# A nanobody against a bacterial DUF4911 domain-containing protein

Target sequence: MREIKARIILLKLPVPKIGLFTALMDGSGRNAVVRTKEKKKDLVYVIATPDTYERTLEVLNYIKRHIPELEILGEVSSEELDIG

Starting nanobody: QVQLVESGGGSVQAGGSLRLSCAASGKTSSLKTMGWFRQAPGKEREGVAALNLKFGWTYYADSVKGRFTVSLDNAKNTVYLQMNSLKPEDTALYYCAASSRHLLLLTAIEKWDYWGQGTQVTVSA

Here is the predicted structure of the unmutated complex.
Amino acid sequence: MREIKARIILLKLPVPKIGLFTALMDGSGRNAVVRTKEKKKDLVYVIATPDTYERTLEVLNYIKRHIPELEILGEVSSEELDIG
Amino acid sequence: QVQLVESGGGSVQAGGSLRLSCAASGKTSSLKTMGWFRQAPGKEREGVAALNLKFGWTYYADSVKGRFTVSLDNAKNTVYLQMNSLKPEDTALYYCAASSRHLLLLTAIEKWDYWGQGTQVTVSA
């Protein structure tokens, strides 16, 4: 039986743009959950499922056209991140 | 099944520029990410820059932001690293790497599937 694991994408963007980013993610459907990291406020985690991962990448590409400062740093495991 | 060949290394004075090339051959359609790493004598290999092949997203180590640019020539299956404003601390063996994964952290060195032989960059004061 395969364990279903979240697909977590680490991002960086200016703090003033996080509200816009979240609104754009929400407006693109329910593909992933957005979290901020309290200690590094310009870091954002996008939490997708295996089924929504590819769509989430396409949404991020769309958002980057509107927020060019968005940096997509990489995929991480939940073990590599302190998600509180 | 994928071979990576770097070129463009050499010696340059501080403040100079070099452009590295990495040509990919073989079953390149499986590749999703390509990147550049470097290893200075007595130091651990570190990530420099990465590029997502589908979307063109780029990511850089803080130490090279604003000075280095990674780019892709799809027609030649070639990734470049333009290195400007070079410093002696940029002296290292530079490696091209590639992966079938869409997104990899530069620190996740063991998750990169393919590696080139390296090309030496030497920056003199």

The site spans a helical face of the target (Tyr53, Glu54, Leu57, Glu58, Leu60, Asn61, Lys64), a strand from Glu71 to Glu75, and nearby Val76 and Glu80. Initially, the binder's CDR2 sets Phe55 and Trp57 against the helix and Tyr59 against the strand. In CDR3, His102 reaches the helix, Leu103 bridges helix and strand, and Leu105 lies on target Gly74 and Val76.

Numbering is sequential along each chain, not by an antibody scheme, and every replacement is in the binder. All structures and binding effects here are inferred by computation, and none is measured.

## CDR2 and the helical face

Step 1 pairs p.Phe55Ile with p.Leu104Val, and the variant is predicted to bind more weakly than the starting design. Phe55 packs against target Leu57, Glu58 and Asn61, while Leu104 has no steady contact. The variant has no reliable placement, and the two effects cannot be separated.

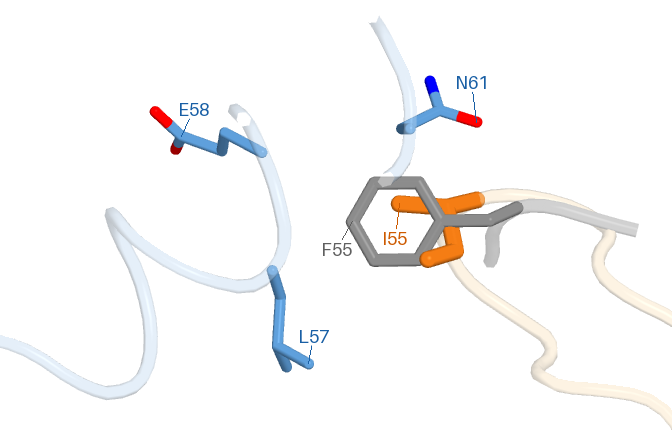
Close-up of p.Phe55Ile, with the old side chain gray, the new one orange, and target Leu57, Glu58 and Asn61 blue. Only one of the repeated predictions is pictured each time, with dashes for its possible hydrogen bonds; a bond that most other predictions lack is treated as absent in the text.

Step 2 combines p.Trp57Phe and p.Leu104Gln, and predicted affinity is much lower. Binder Trp57 covers target Leu57, Leu60, Asn61, Lys64 and Ile72, and hydrogen-bonds to Asn61. Phenylalanine is smaller and lacks the indole NH, which may matter, but position 104 also changes and the variant's pose is uncertain.

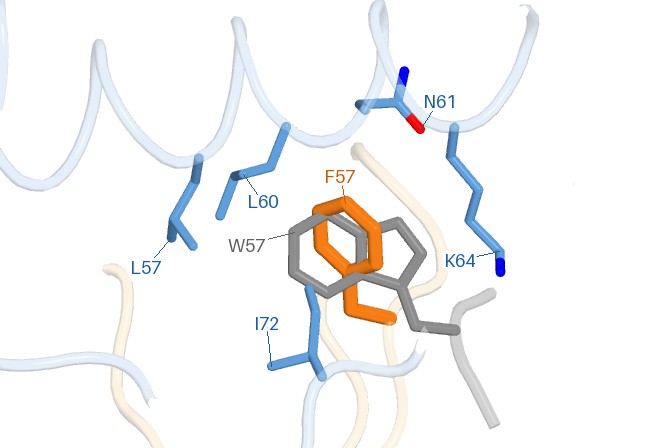
p.Trp57Phe beside target Leu57, Leu60, Asn61, Lys64 and Ile72.

In step 3, p.Phe55Ile alone is predicted to be strongly deleterious. The model again finds no dependable pose. A branched aliphatic side chain probably cannot reproduce the flat ring's fit over target Leu57, Glu58 and Asn61. Why the loss is milder in step 1 is unclear.

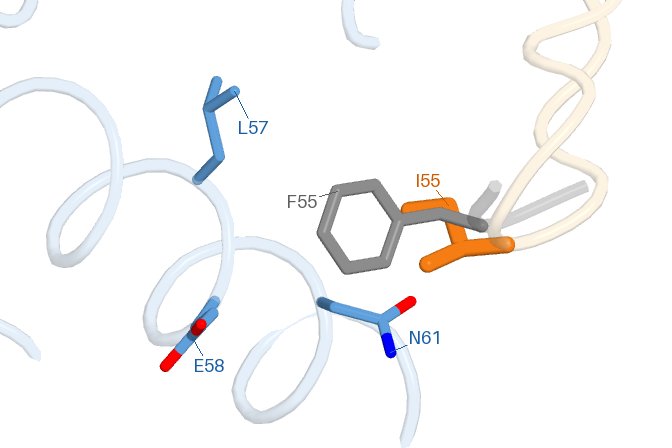
p.Phe55Ile laid onto the earlier design's pose, near target Leu57, Glu58 and Asn61.

Step 4 introduces p.Lys54Arg and p.Tyr59His, which together are predicted to stabilize the complex. Binder Lys54 only grazes target Glu58, whereas arginine, with its broad guanidinium group, forms salt bridges to target Glu54 and Glu58. His59 keeps the tyrosine's packing on target Leu73 and adds hydrogen bonds to the backbone of Ile72 and Leu73. Binder Leu103 also trades its packing on target Leu57 for a backbone hydrogen bond with Glu75. Either replacement could supply the gain, and both carry forward in the running best.

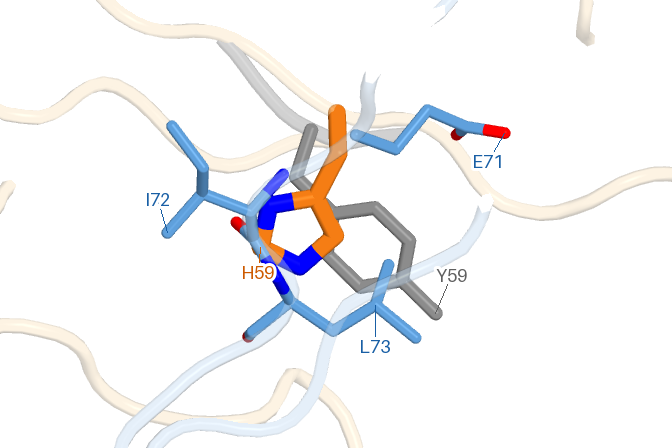
p.Tyr59His beside target Glu71, Ile72 and Leu73.

## CDR3 and the strand

With p.Ser100Arg and p.His102Leu in step 5, the nanobody is predicted to bind more tightly. Neither serine nor arginine at 100 has a steady contact. His102 by now only brushes target Tyr53 and Leu57, but Leu102 packs on Gly74 and makes a backbone hydrogen bond with Glu75.

The neighbors adjust too. Binder Leu104 gains packing on target Ile72 and a backbone bond with Leu73. His59 swaps its bonds to the target backbone for one to Glu71, which loses its salt bridge with binder Lys65. CDR3 appears to settle along the strand, and both replacements join the running best.

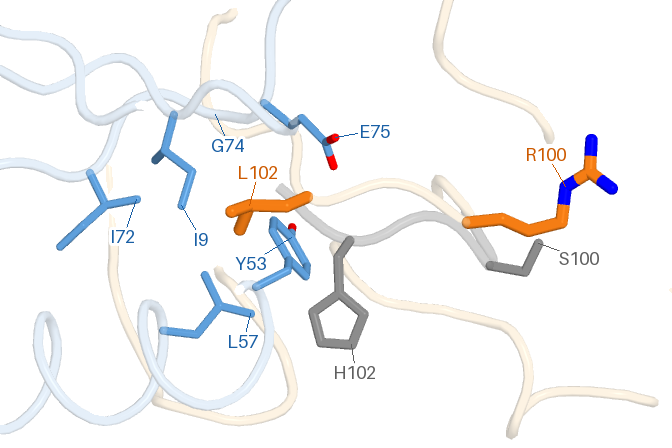
p.His102Leu and p.Ser100Arg, with target Tyr53, Leu57, Gly74 and Glu75 among the residues drawn.

Step 6 makes the reversion p.Leu102His, and predicted affinity is lower. Histidine gives up target Gly74 and Glu75 for glancing contact with Tyr53 and Glu54, and binder Leu104 loses its hold on Ile72 and the Leu73 backbone. Since Arg100 stays, this isolates a contribution from Leu102. Its nonpolar side chain probably suits the surface left open by glycine and helps align the backbones.

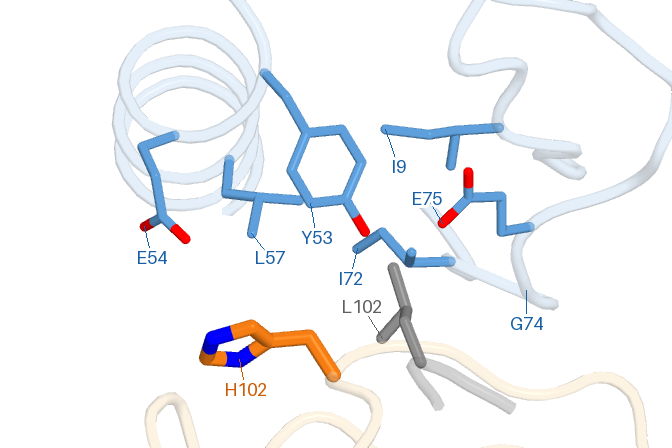
p.Leu102His near target Tyr53, Glu54, Gly74 and Glu75.

## The helix glutamates and Leu57

The step 7 variant, p.Arg54Gln with p.Phe55Glu, is far less likely to bind, by the model. No convincing pose emerges. Glutamine cannot form the arginine's salt bridges to target Glu54 and Glu58, and glutamate puts negative charge where a ring packed against Glu58. Both are plausible costs.

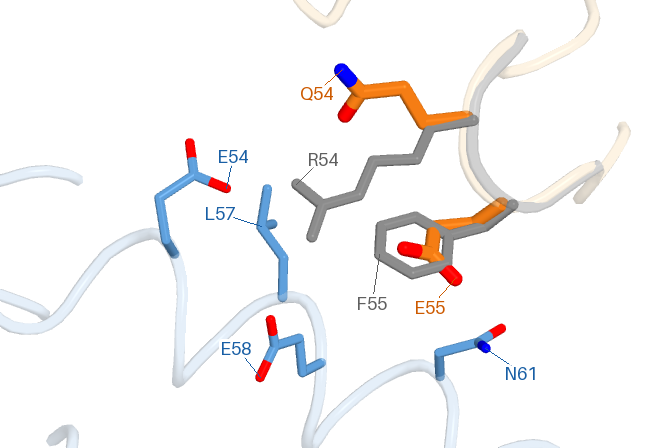
p.Phe55Glu and p.Arg54Gln laid onto the earlier design's pose, near target Glu54, Leu57, Glu58 and Asn61.

Step 8 makes only p.Phe55Leu, which is predicted to destabilize the complex greatly. Leucine just skims target Leu57 and Asn61 and no longer packs on Glu58. Binder Arg54 also loses its salt bridge to Glu58. Hydrophobicity alone seems insufficient, and the ring may both cover the helix and steady the adjacent arginine.

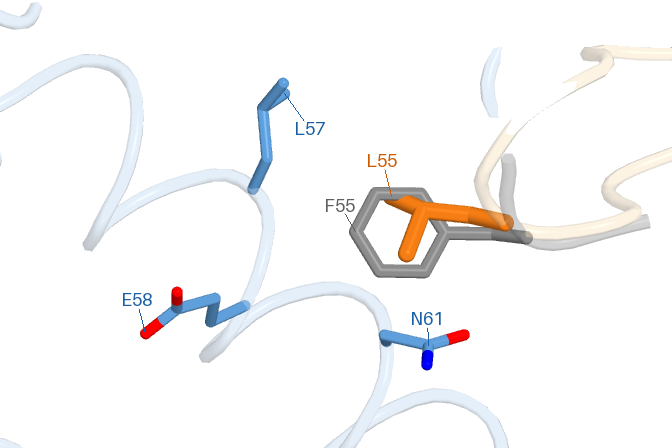
p.Phe55Leu beside target Leu57, Glu58 and Asn61.

## Along the helix and strand

Step 9 brings p.Phe55Val and p.Leu104Phe, and predicted binding is much weaker. The variant cannot be placed with confidence. Valine removes the ring from target Leu57, Glu58 and Asn61, while phenylalanine adds bulk where Leu104 fits against Ile72 and Leu73. Losing Phe55 could suffice, so this says little about Phe104.

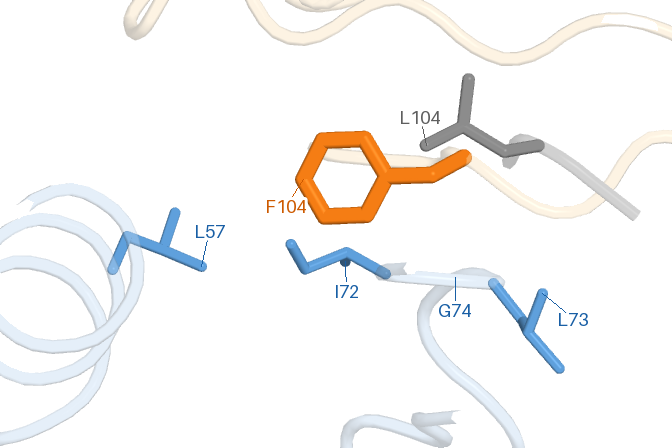
p.Leu104Phe near target Leu57, Ile72, Leu73 and Gly74.

In step 10, p.Arg54Lys and p.Leu105Pro are jointly predicted to be highly deleterious. Lysine keeps the salt bridge to target Glu54 but not to Glu58. Leu105 packs on target Leu73 and bonds to its backbone, whereas proline, which has no backbone NH, only packs on Gly74. The pose shifts, and binder Leu102 loses Gly74 and Glu75. Broken strand pairing is a likely cause, though the lysine may share in it.

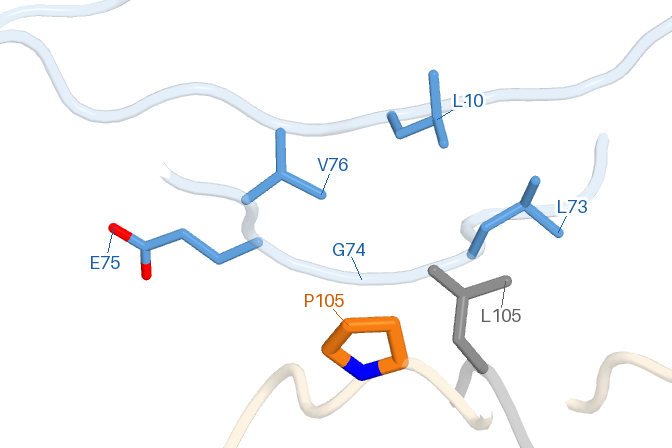
p.Leu105Pro beside target Leu73, Gly74, Glu75 and Val76.

Step 11 is p.Leu103Val, and the variant is predicted to bind more tightly. Both side chains make only marginal contact with target Leu73 and Gly74, so local packing does not explain the gain. Elsewhere, binder Lys111 gains a hydrogen bond to the Glu75 backbone, while binder Glu110 comes near the like-charged target Glu80. Valine's preference for an extended backbone may help shape the loop. Val103 enters the running best.

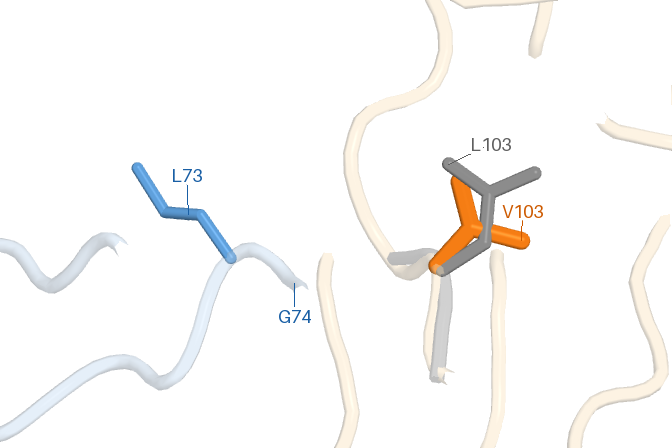
p.Leu103Val beside target Leu73 and Gly74.

Step 12 combines p.Trp57Tyr and p.Leu104Tyr, with much lower predicted affinity. No trustworthy pose results. Tyrosine at 57 lacks the indole that spans the helix and bonds to target Asn61, and at 104 it may crowd Ile72 and Leu73. Their separate effects remain unknown.

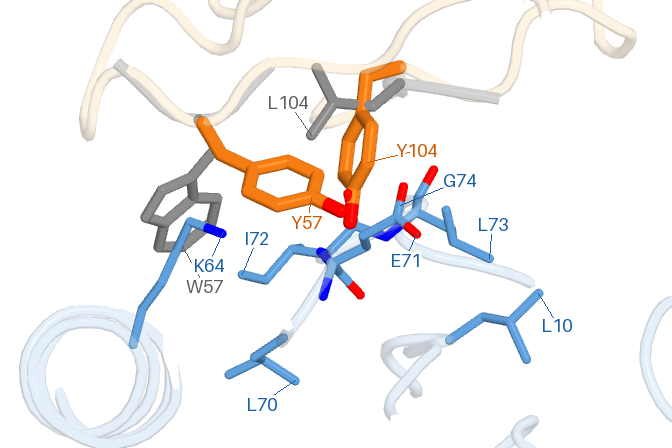
p.Trp57Tyr and p.Leu104Tyr laid onto the earlier design's pose, near target Lys64, Glu71, Ile72 and Leu73.

Step 13 pairs p.Leu102His with p.Lys111Gly and is predicted to weaken binding greatly. His102 packs on target Leu57 instead of engaging Gly74 and Glu75, and binder Leu104 again loses Ile72 and its backbone bond to Leu73. Glycine forfeits the lysine's hydrogen bond to the Glu75 backbone and its salt bridge with target Glu80. The drop exceeds that in step 6, hinting that Lys111 contributes, although the backgrounds differ.

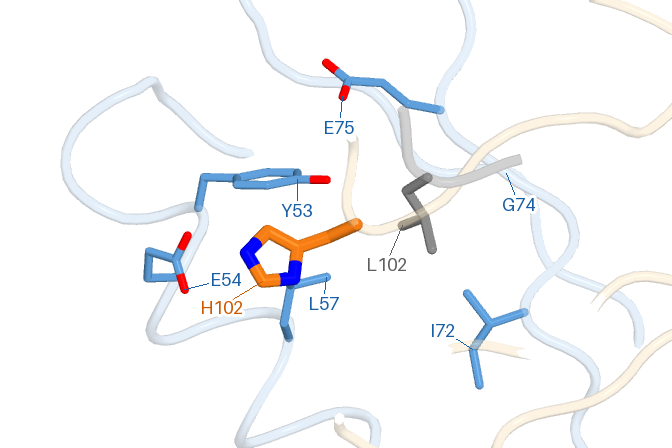
p.Leu102His near target Leu57, Ile72, Gly74 and Glu75.

With p.Phe55Leu and p.Leu102Tyr in step 14, the nanobody is much less likely to bind, by the model. Its placement is unresolved. The replacements remove Phe55 from the target helix and Leu102 from Gly74. Leucine at 55 is already costly alone, so Tyr102 cannot be judged separately.

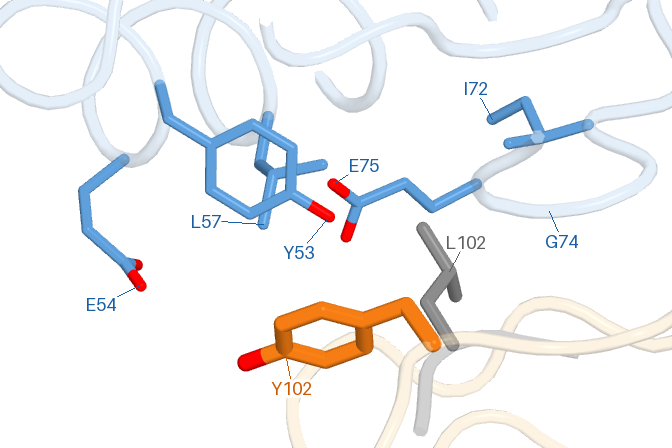
p.Leu102Tyr near target Tyr53, Glu54, Gly74 and Glu75.

Step 15 makes p.Trp57Phe and p.Val103Leu, a pair predicted to destabilize the complex severely. Phenylalanine retains most of the tryptophan's packing but loses target Lys64 and the hydrogen bond to Asn61. Leu103 packs on target Ile9, Leu57, Ile72 and Gly74, yet the pose shifts and binder Leu102 loses Gly74 and Glu75. The added packing apparently does not offset the lost hydrogen bonds.

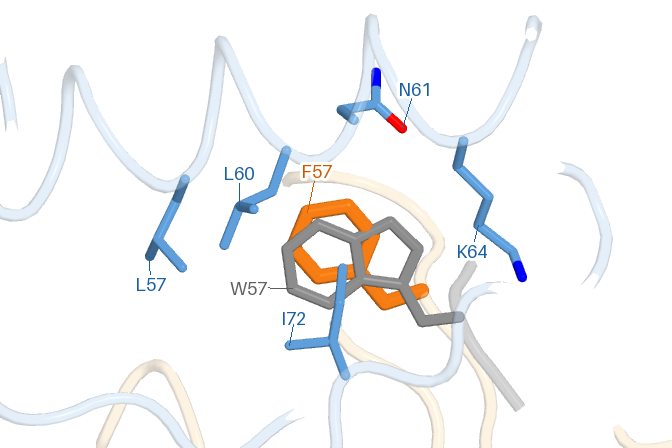
p.Trp57Phe beside target Leu57, Leu60, Asn61, Lys64 and Ile72.

## The strand and Glu80

In step 16, p.Val103Ser with p.Lys111His is predicted to be roughly neutral. Serine, like valine, only grazes target Leu73 and Gly74. His111 hydrogen-bonds to target Glu80, in place of the lysine's salt bridge and its bond to the Glu75 backbone. Binder Phe55 and Trp57 lose some helix packing. Positions 103 and 111 seem fairly tolerant, though opposing effects could cancel. The running best keeps Val103 and Lys111.

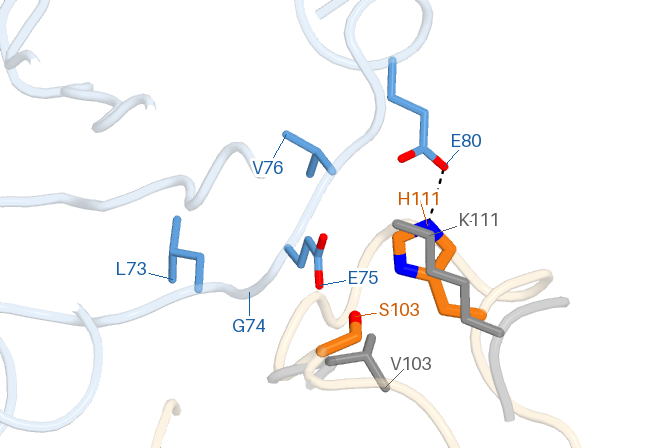
p.Lys111His and p.Val103Ser near target Leu73, Gly74, Glu75 and Glu80.

Step 17 makes p.Leu104Trp alone, and predicted affinity is far lower. Tryptophan packs on target Leu10 and Leu73 but loses Ile72 and the backbone bond to Leu73. Binder Leu105 also loses its packing and backbone bond with Leu73. The indole is probably too bulky to let the loop lie along the strand.

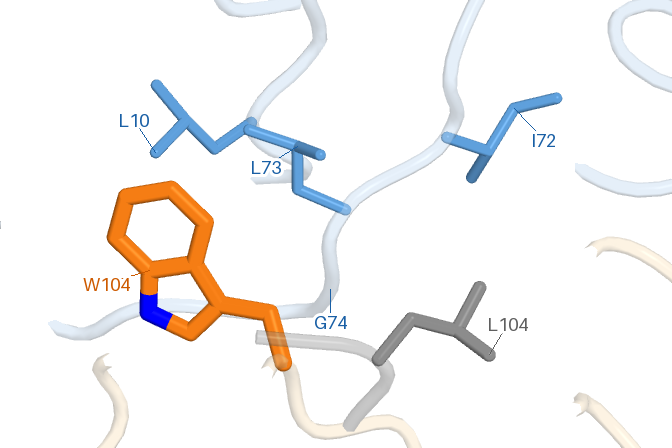
p.Leu104Trp beside target Leu10, Ile72, Leu73 and Gly74.

## The whole interface

The best design overall comes from step 11 and carries p.Lys54Arg, p.Tyr59His, p.Ser100Arg, p.His102Leu and p.Leu103Val. It is predicted to bind far more tightly than the starting nanobody, with a confidently modelled interface.

Final nanobody: QVQLVESGGGSVQAGGSLRLSCAASGKTSSLKTMGWFRQAPGKEREGVAALNLRFGWTHYADSVKGRFTVSLDNAKNTVYLQMNSLKPEDTALYYCAASRRLVLLLTAIEKWDYWGQGTQVTVSA

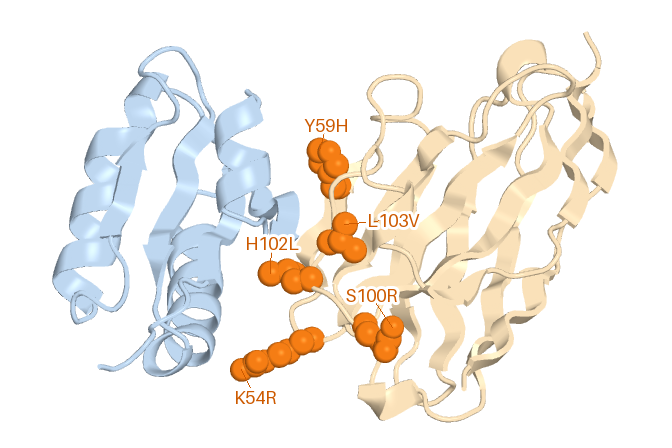
The final complex, with the target pale blue, the binder pale orange, and side chains that differ from the start as orange spheres.

On the target helix, the predictions favor aromatic cover from binder Phe55 and Trp57, the latter also hydrogen-bonding to Asn61. The evidence is firmest for Phe55, since Trp57 is only replaced alongside other residues. They also favor the pair of binder Arg54, which reaches target Glu54 and Glu58, and His59, which meets Glu71 and Leu73.

Along the target strand, they favor leucines at binder positions 102, 104 and 105, which combine nonpolar packing with backbone hydrogen bonds to Leu73 and Glu75. A small residue seems to suit 103, and a hydrogen-bond donor at 111 can engage target Glu80. Arg100 has no demonstrated role.

The predictions argue against aliphatic residues at 55, histidine at 102 and tryptophan at 104. Less certainly, they disfavor a smaller ring at 57, proline at 105 and negative charge facing the helix glutamates.